Target, a DUF177 domain-containing protein from the Bacteroidota/Chlorobiota group: MDKKHLRKFDVKIQSLSNNEHLFEFEFNQDLLEHFSDDLEMKNTFGKCKLNIIKSDMMLETSFLITGSTELICDRSLKDFTYSIDLEKKILFKFGDFDEEISEDMIVIDRNKSIINISNYIYEFVILKIPAKRLHPSLKNEDNIDNFVFKTKAITKTDPRLDPLNKLK

Starting design, a 70-residue minibinder: GESVEERIAAAEAILRRAKDDPELLEEFAERLRELYPRSGGDPEIREELDELRRRYRLVRVRHRRRRLAQ

Folding the sequences together gives this model.
């Protein structure tokens, strides 16, 4: 993704009335590649519906992200499609200077006229991807065998599935 | 450092080390919090601090992914 194209994720907050506002953003793999050079997925695309309720004191925001990606597994020769469907909320409280109270409560300078939401889309997508599923042999020995190979002819119990990724 | 620029450089050095040592993220966050009031309303300094905060969030995400994979 061309770095200068991140401005399409700018939201002009100075001009918003005290009301509810809806914005829609499309994103793809280029956004993820802007933020990371060691991604665990490829061919990502999706949409973010951003709902903002503005008041004198704050922006109450809700990110509804839908899309798809292909997960990459070092042990499997196959990529597989993973559907992304998540909702996350961030409270932006107006204050005298920027401060992060928690990951979902952020103070922004009351004079700030624009917020760019590209990094939040990246964070929410990356944290949605299942970590255990991607690399069972990395560090976590709970997945004692690659259960993708283990199928029961008569029943598919999940974790018996291993029995499994809980070991170790 | 004593100047705001020197303090920013010191904070950035801590953030670079935090890529490998997540315990430094708390120290970085404290330094960043102390830097915003010192910006004196200078928009160039504020943009620099905003960029450091974005980088901090990315380093934190990376460590959270590592812990989930463990």
């Amino acid at each position: 993704m061309d770095k200068k194209h991140l401005r399409k994720f700018d939201v002009k907050i100075q001009s918003l009335s005290n009301n509810e506002h809806l914005f829609e953003f499309e994103f793809n793999q280029d956004l993820l590649e802007h933020f990371s050079d060691d991604l665990e997925m490829k061919n990502t695309f999706g949409k973010c519906k951003l709902n903002i309720i503005k008041s004198d004191m704050m922006l109450e925001t809700s990110f509804l992200i839908t899309g798809s990606t292909e997960l990459i597994c070092d042990r499997s020769l196959k990529d597989f499609t993973y559907s992304i469907d998540l909702e996350k909320k961030i409270l932006f409280k107006f204050g005298d200077f920027d401060e992060e109270i928690s990951e979902d409560m952020i103070v922004i300078d009351r004079n700030k006229s624009i917020i760019n939401i590209s990094n939040y889309i990246y964070e929410f997508v990356i944290l949605k991807i299942p970590a255990k599923r991607l690399h069972p042999s990395l560090k976590n020995e709970d997945n004692i065998d690659n259960f993708v190979f283990k199928t029961k002819a008569i029943t598919k119990t999940d974790p018996r599935l291993d029995p499994l990724n809980k070991l170790k | 450092g004593e100047s705001v620029e020197e303090r920013i450089a010191a904070a950035e050095a801590i953030l670079r080390r935090a890529k490998d040592d997540p315990e430094l993220l708390e120290e970085f966050a404290e330094r960043l919090r102390e830097l915003y009031p010192r910006s004196g309303g200078d928009p160039e300094i504020r943009e620099e601090l905003d960029e450091l905060r974005r980088r901090y969030r990315l380093v934190r995400v990376r460590h959270r992914r590592r812990r989930l994979a463990q």

The site combines an acidic stretch of the target (D98, E99, E100 and E103, beside aromatic F97) with a largely hydrophobic helical surface (F35, Y122, I126 and L127). The binder's second helix meets the F97 end, while its arginine-rich third helix spans both regions.

All structures and binding effects here are computed, not measured. Each round changes binder residues in the reference, the best design so far, and the contact partners named are the target's.

## Round 1

In R33F+Q70R, the old R33 in helix 2 forms a salt bridge with target E99, while terminal Q70 has no lasting partner. The variant comes out far behind in the prediction. The model cannot place it reliably. Phenylalanine cannot pair with a carboxylate, which may contribute.

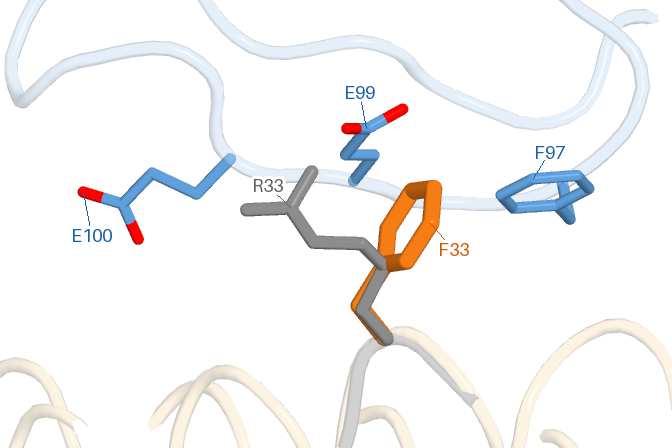
R33F overlaid on the reference pose near target F97, E99 and E100, with the old side chain gray, the new one orange and target residues blue. The close-ups each come from a single predicted structure, whose polar contacts are dashed; the text counts only contacts that most of the models share.

## Round 2

S39A+R53F+R62K+R65L replaces the unengaged S39 and the helix 3 arginines that pair with target D98, D38 and E40, respectively. R65 also contacts I126, L127 and I129. The set is computed to be strongly unfavorable. No dependable pose emerges, perhaps because so much charge pairing is disturbed at once.

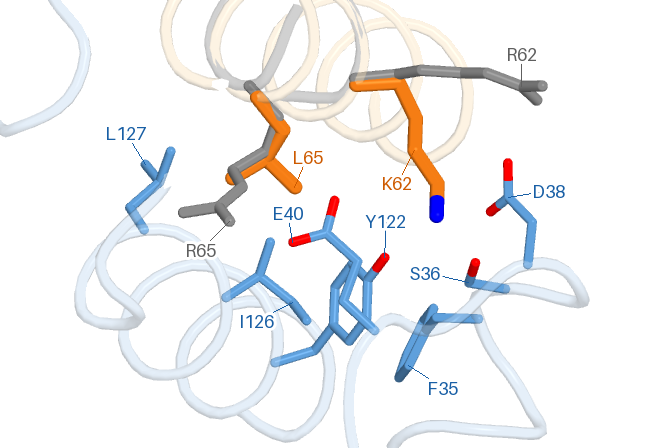
R65L and R62K overlaid on the reference pose near target D38, E40, I126 and L127.

## Round 3

Next is D50Q+R57Y+L58F+R65W. Binder D50 lies near the like-charged D98, R57 bridges E100 and E123, L58 rests against F35 and Y122, and R65 reaches E40 and I126. The variant underperforms badly in silico. Its placement is uncertain; bulky rings may fit poorly, and tyrosine gives up R57's salt bridges.

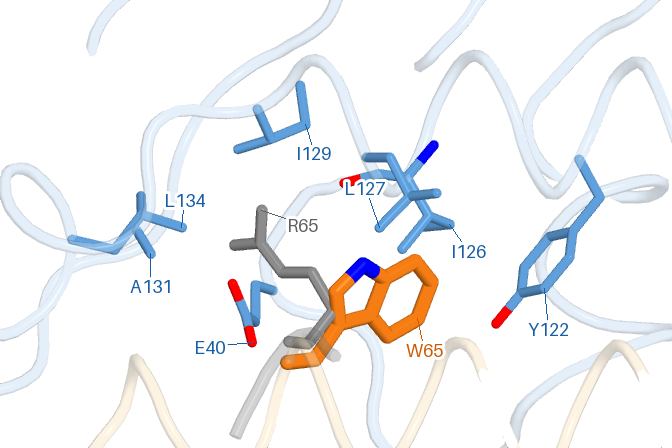
R65W overlaid on the reference pose near target E40, I126 and L127.

## Round 4

Before Y36K+V61L+R65G+A69V, binder Y36 lies against F97 and D98, V61 and R65 share I126 and L127, and A69 grazes A131. The result is much less likely to bind, by the model. No pose is trustworthy. Losing the ring at 36 and putting flexible glycine in a helix are both plausible costs.

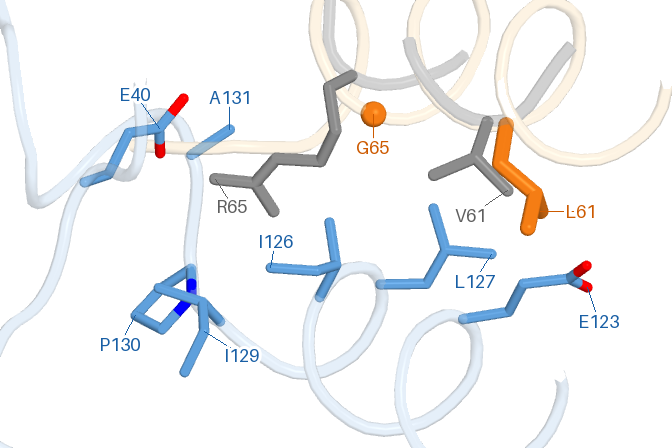
R65G and V61L overlaid on the reference pose near target E123, I126 and L127.

## Round 5

R60K+R64E+R65L+L68R reworks the end of helix 3. Binder R60 pairs with E100, R64 with E103 and R65 with E40, while L68 brushes A131. The variant comes out ahead in the prediction and becomes the reference.

K60 keeps the E100 salt bridge, E64 touches L127, L65 covers I126 and L127, and R68 hydrogen-bonds to the L127 backbone. The E103 and E40 salt bridges go, as does V61's contact with I126. Leucine plausibly suits this hydrophobic patch, but R65L also appeared in round 2, so credit belongs to the set.

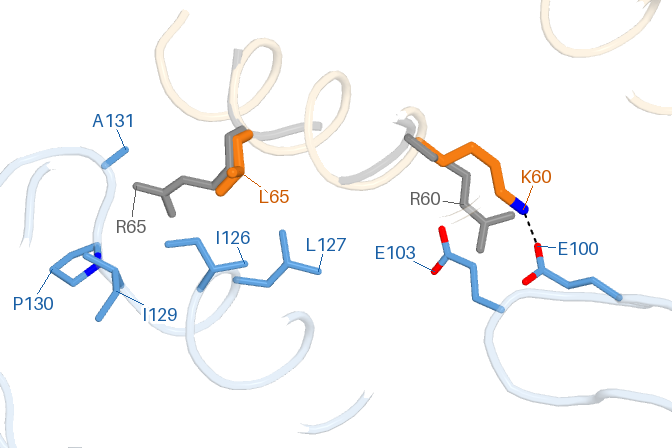
R65L and R60K near target E100, E103, I126 and L127.

## Round 6

D50L+R62Q removes the binder's acid beside target D98 and an arginine that now lacks a regular partner. This is expected to be a weaker binder. L50 leans against D98, Q62 stays unengaged, and binder R53 loses its D98 salt bridge. Leucine removes the repulsion but probably makes a poor neighbor for a carboxylate.

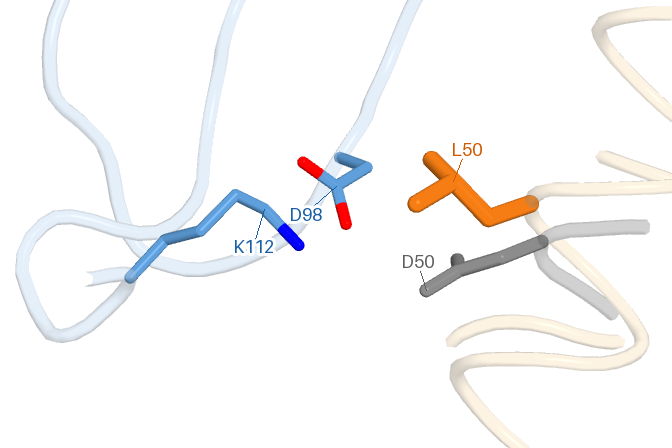
D50L near target D98 and K112.

## Round 7

In Y56F+K60F, both old residues face target E100, the tyrosine touching it lightly and the lysine forming a salt bridge. The pair is computed to be highly unfavorable. The model finds no reliable placement, possibly because neither phenylalanine offers the acid a polar partner.

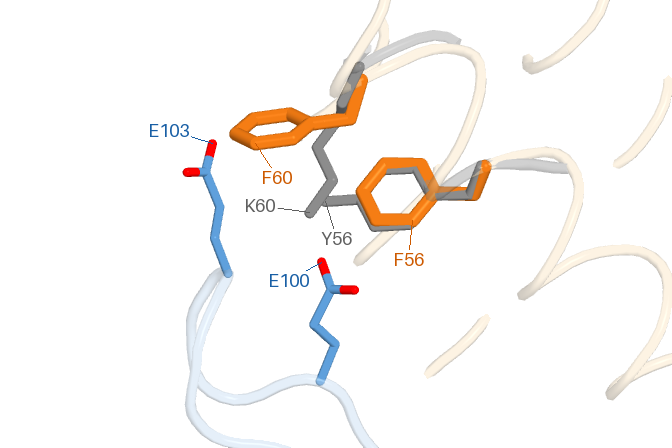
K60F and Y56F overlaid on the reference pose near target E100 and E103.

## Round 8

Y36F+D50S changes the ring against target F97 and the aspartate near D98. It outperforms the reference by a wide margin in silico and is carried forward.

F36 contacts F97 and D98, and S50 hydrogen-bonds to D98 and K112. Binder R46 now also touches F97, and R53 adds a salt bridge to E100. Serine likely replaces repulsion with hydrogen bonding, which leucine could not do, though neither change is tested alone.

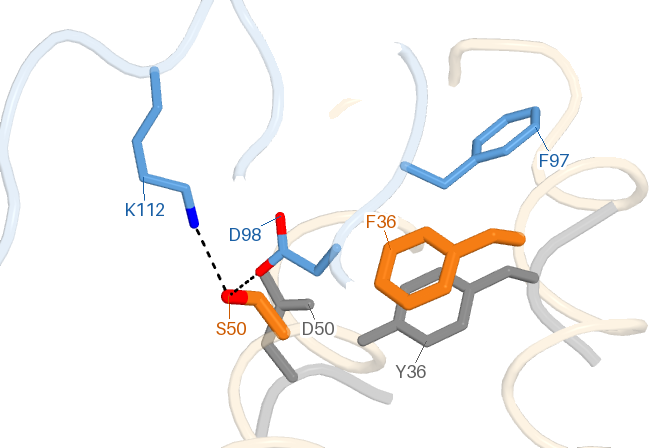
D50S and Y36F near target F97, D98 and K112.

## Round 9

F36Q+E51M+L65I+R68K spans the interface: binder F36 meets F97 and D98, E51 pairs with K3, L65 covers I126 and L127, and R68 bonds to the L127 backbone. The variant falls far behind in the prediction.

K68 keeps the backbone bond, but Q36 retains only F97, I65 only I126, and M51 touches K3 without a salt bridge. Binder P37 and R46 also leave F97. Thinner packing at both ends may explain the drop.

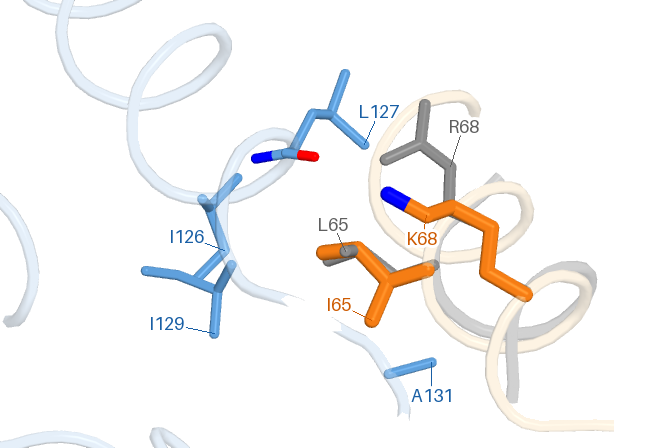
L65I and R68K near target I126 and L127.

## Round 10

F36Y+R53I alters the ring beside target F97 and the arginine bridging D98 and E100. The design is less likely to bind, by the model. Y36 keeps the ring's contacts and adds E99, but I53 merely touches D98, and binder R33 loses its E99 salt bridge. Reduced charge pairing is a likely cause.

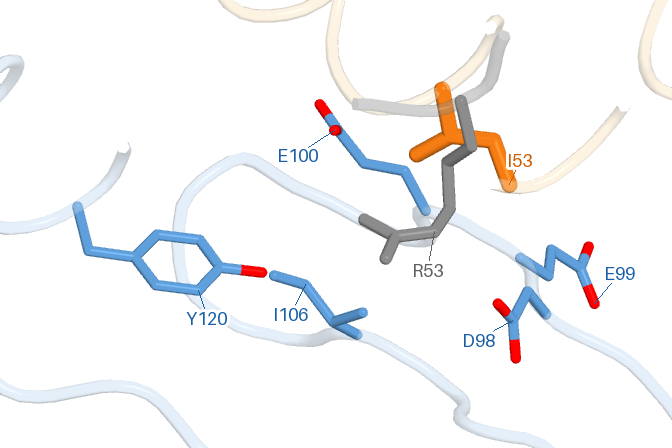
R53I near target D98, E99 and E100.

## Round 11

F36L+E51H+L58V+K60L replaces the binder's partners for F97, K3, the F35 and Y122 patch, and E100, respectively. A much weaker binder is expected. The pose is different: L36 and L60 have no stable partners, H51 skims N119 and Y120, and V58 moves to E123 and L127. Too few of the original anchors may remain.

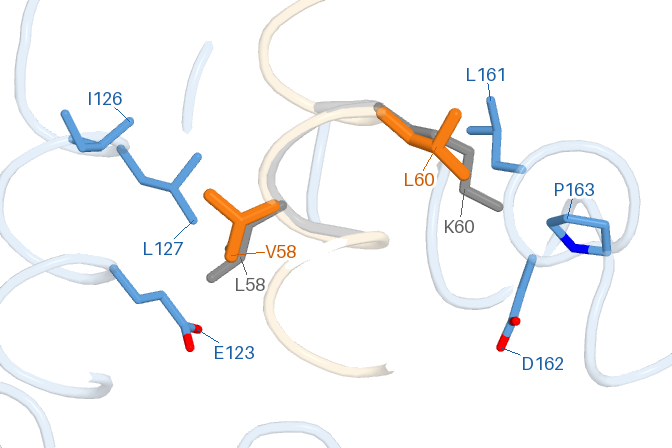
L58V and K60L, with the old binder overlaid on the new pose, near target E123, I126 and L127.

## Round 12

Before F36W+R53S+K60E+R68D, binder F36 meets F97, R53 and K60 both pair with E100, and R68 bonds to the L127 backbone. The combination is computed to be very unfavorable. Its pose is unresolved. Removing positive charges while adding acids probably suits this acidic site poorly.

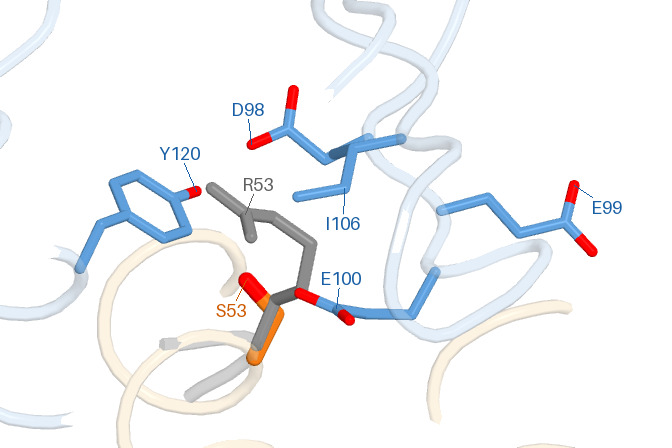
R53S overlaid on the reference pose near target D98, E99 and E100.

## Round 13

S50N+Y56Q changes the serine bonded to target D98 and K112 and the tyrosine lying against E100. It underperforms heavily in silico. N50 bonds to D98 but not K112, Q56 disengages, and binder P37 and R46 lose F97. The larger asparagine may fit less neatly, although the missing ring could matter as much.

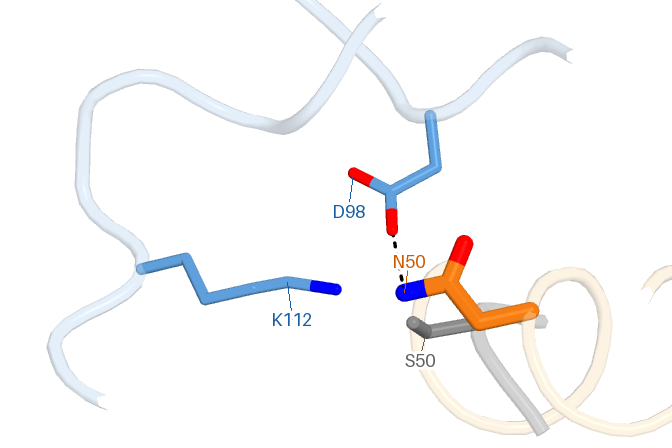
S50N near target D98 and K112.

## Round 14

In P37R+L58D, the old proline touches target F97 and the leucine sits against F35 and Y122. The variant is far less likely to bind, by the model. R37 still reaches F97, but D58 only grazes the aromatic pair. A short, charged side chain is probably a poor match for that hydrophobic surface.

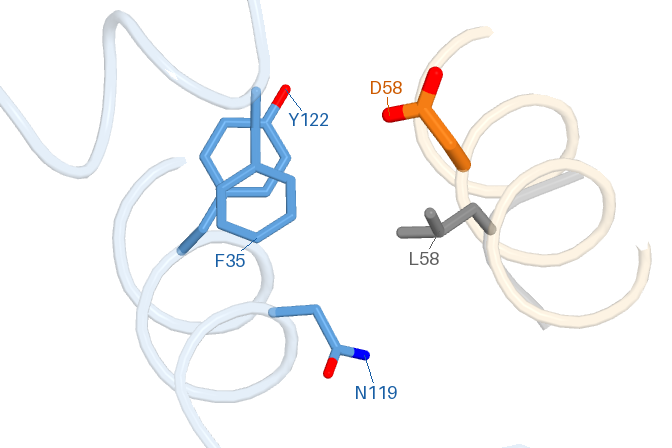
L58D near target F35 and Y122.

## Round 15

R57Q+R68K replaces the arginine that bridges target E100 and E123, touches Y120 and bonds to the E103 backbone, along with the one at the L127 backbone. It comes out a long way behind in the prediction. No convincing complex forms. Since K68 kept its bond in round 9, suspicion falls more on the shorter, neutral Q57.

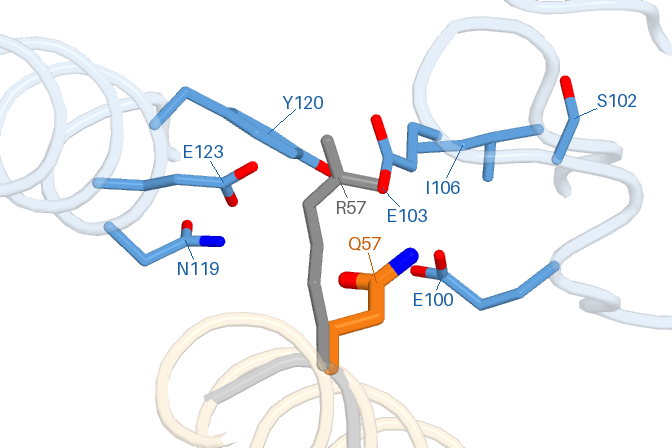
R57Q overlaid on the reference pose near target E100, E103, Y120 and E123.

## Round 16

With F36M+R46A+E51D+R57N, the old contacts are binder F36 with F97, R46 with D96, F97 and D109, E51 with K3, and R57 with E100 and E123. This is expected to be a far weaker binder. The model cannot settle on a pose, plausibly because both arginine anchors are gone.

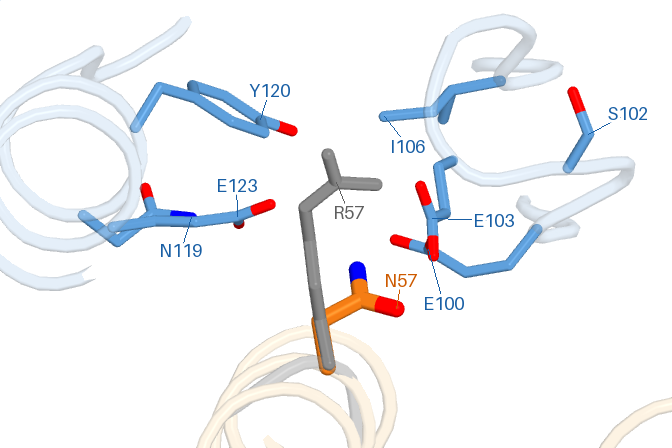
R57N overlaid on the reference pose near target E100, Y120 and E123.

## Round 17

F36Y+P37R+R53Y+R62K changes binder F36 and P37 at F97, R53 at D98 and E100, and the unengaged R62. The set is computed to be markedly unfavorable. The pose shifts: Y36 hydrogen-bonds to D98 and K62 brushes D38, but R37 leaves F97 and Y53 touches D98 and E99 without charge pairing. As in round 10, losing R53's salt bridges may contribute.

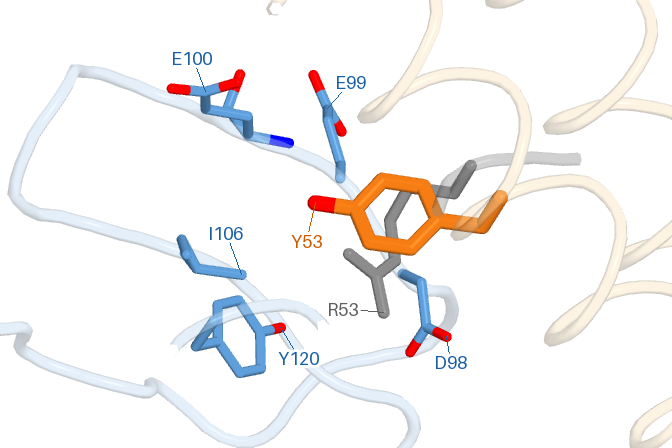
R53Y near target D98, E99 and E100.

## What the target wants

The best design is that of round 8, carrying Y36F+D50S+R60K+R64E+R65L+L68R. It comes out far ahead of the start in the prediction, with a confidently modelled interface.

Final design: GESVEERIAAAEAILRRAKDDPELLEEFAERLRELFPRSGGDPEIREELSELRRRYRLVKVRHELRRRAQ

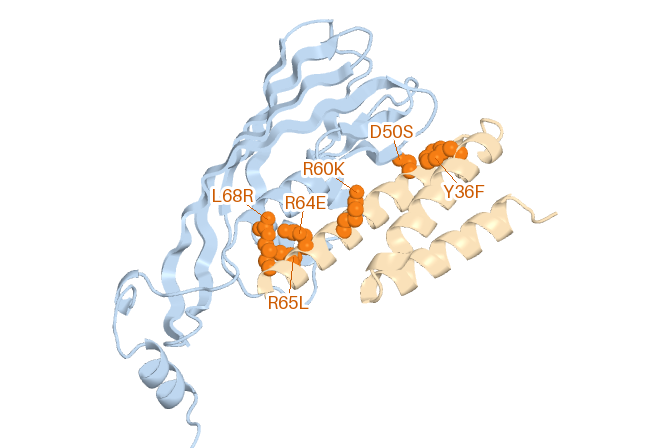
The final complex, with the target pale blue, the binder pale orange and side chains that differ from the start as orange spheres.

Along the target's acidic surface, the predictions favor long, positive binder side chains: R33 for E99, R46 for D109, R53 for D98 and E100, R57 for E100 and E123, and K60 for E100. They favor a small hydrogen-bonding serine at binder position 50, by target D98 and K112, and retain E51 opposite K3.

The favored hydrophobic contacts are binder F36 and P37 at target F97, L58 at F35 and Y122, and V61 and L65 around L127, whose backbone accepts a hydrogen bond from R68. Binder Y56 adds a ring against E100.

The predictions argue against neutral replacements at binder positions 53 and 57, an acid at 58, an acid or leucine at 50, and losing the ring at 36. Because every round combines changes, these single-position preferences remain inferences.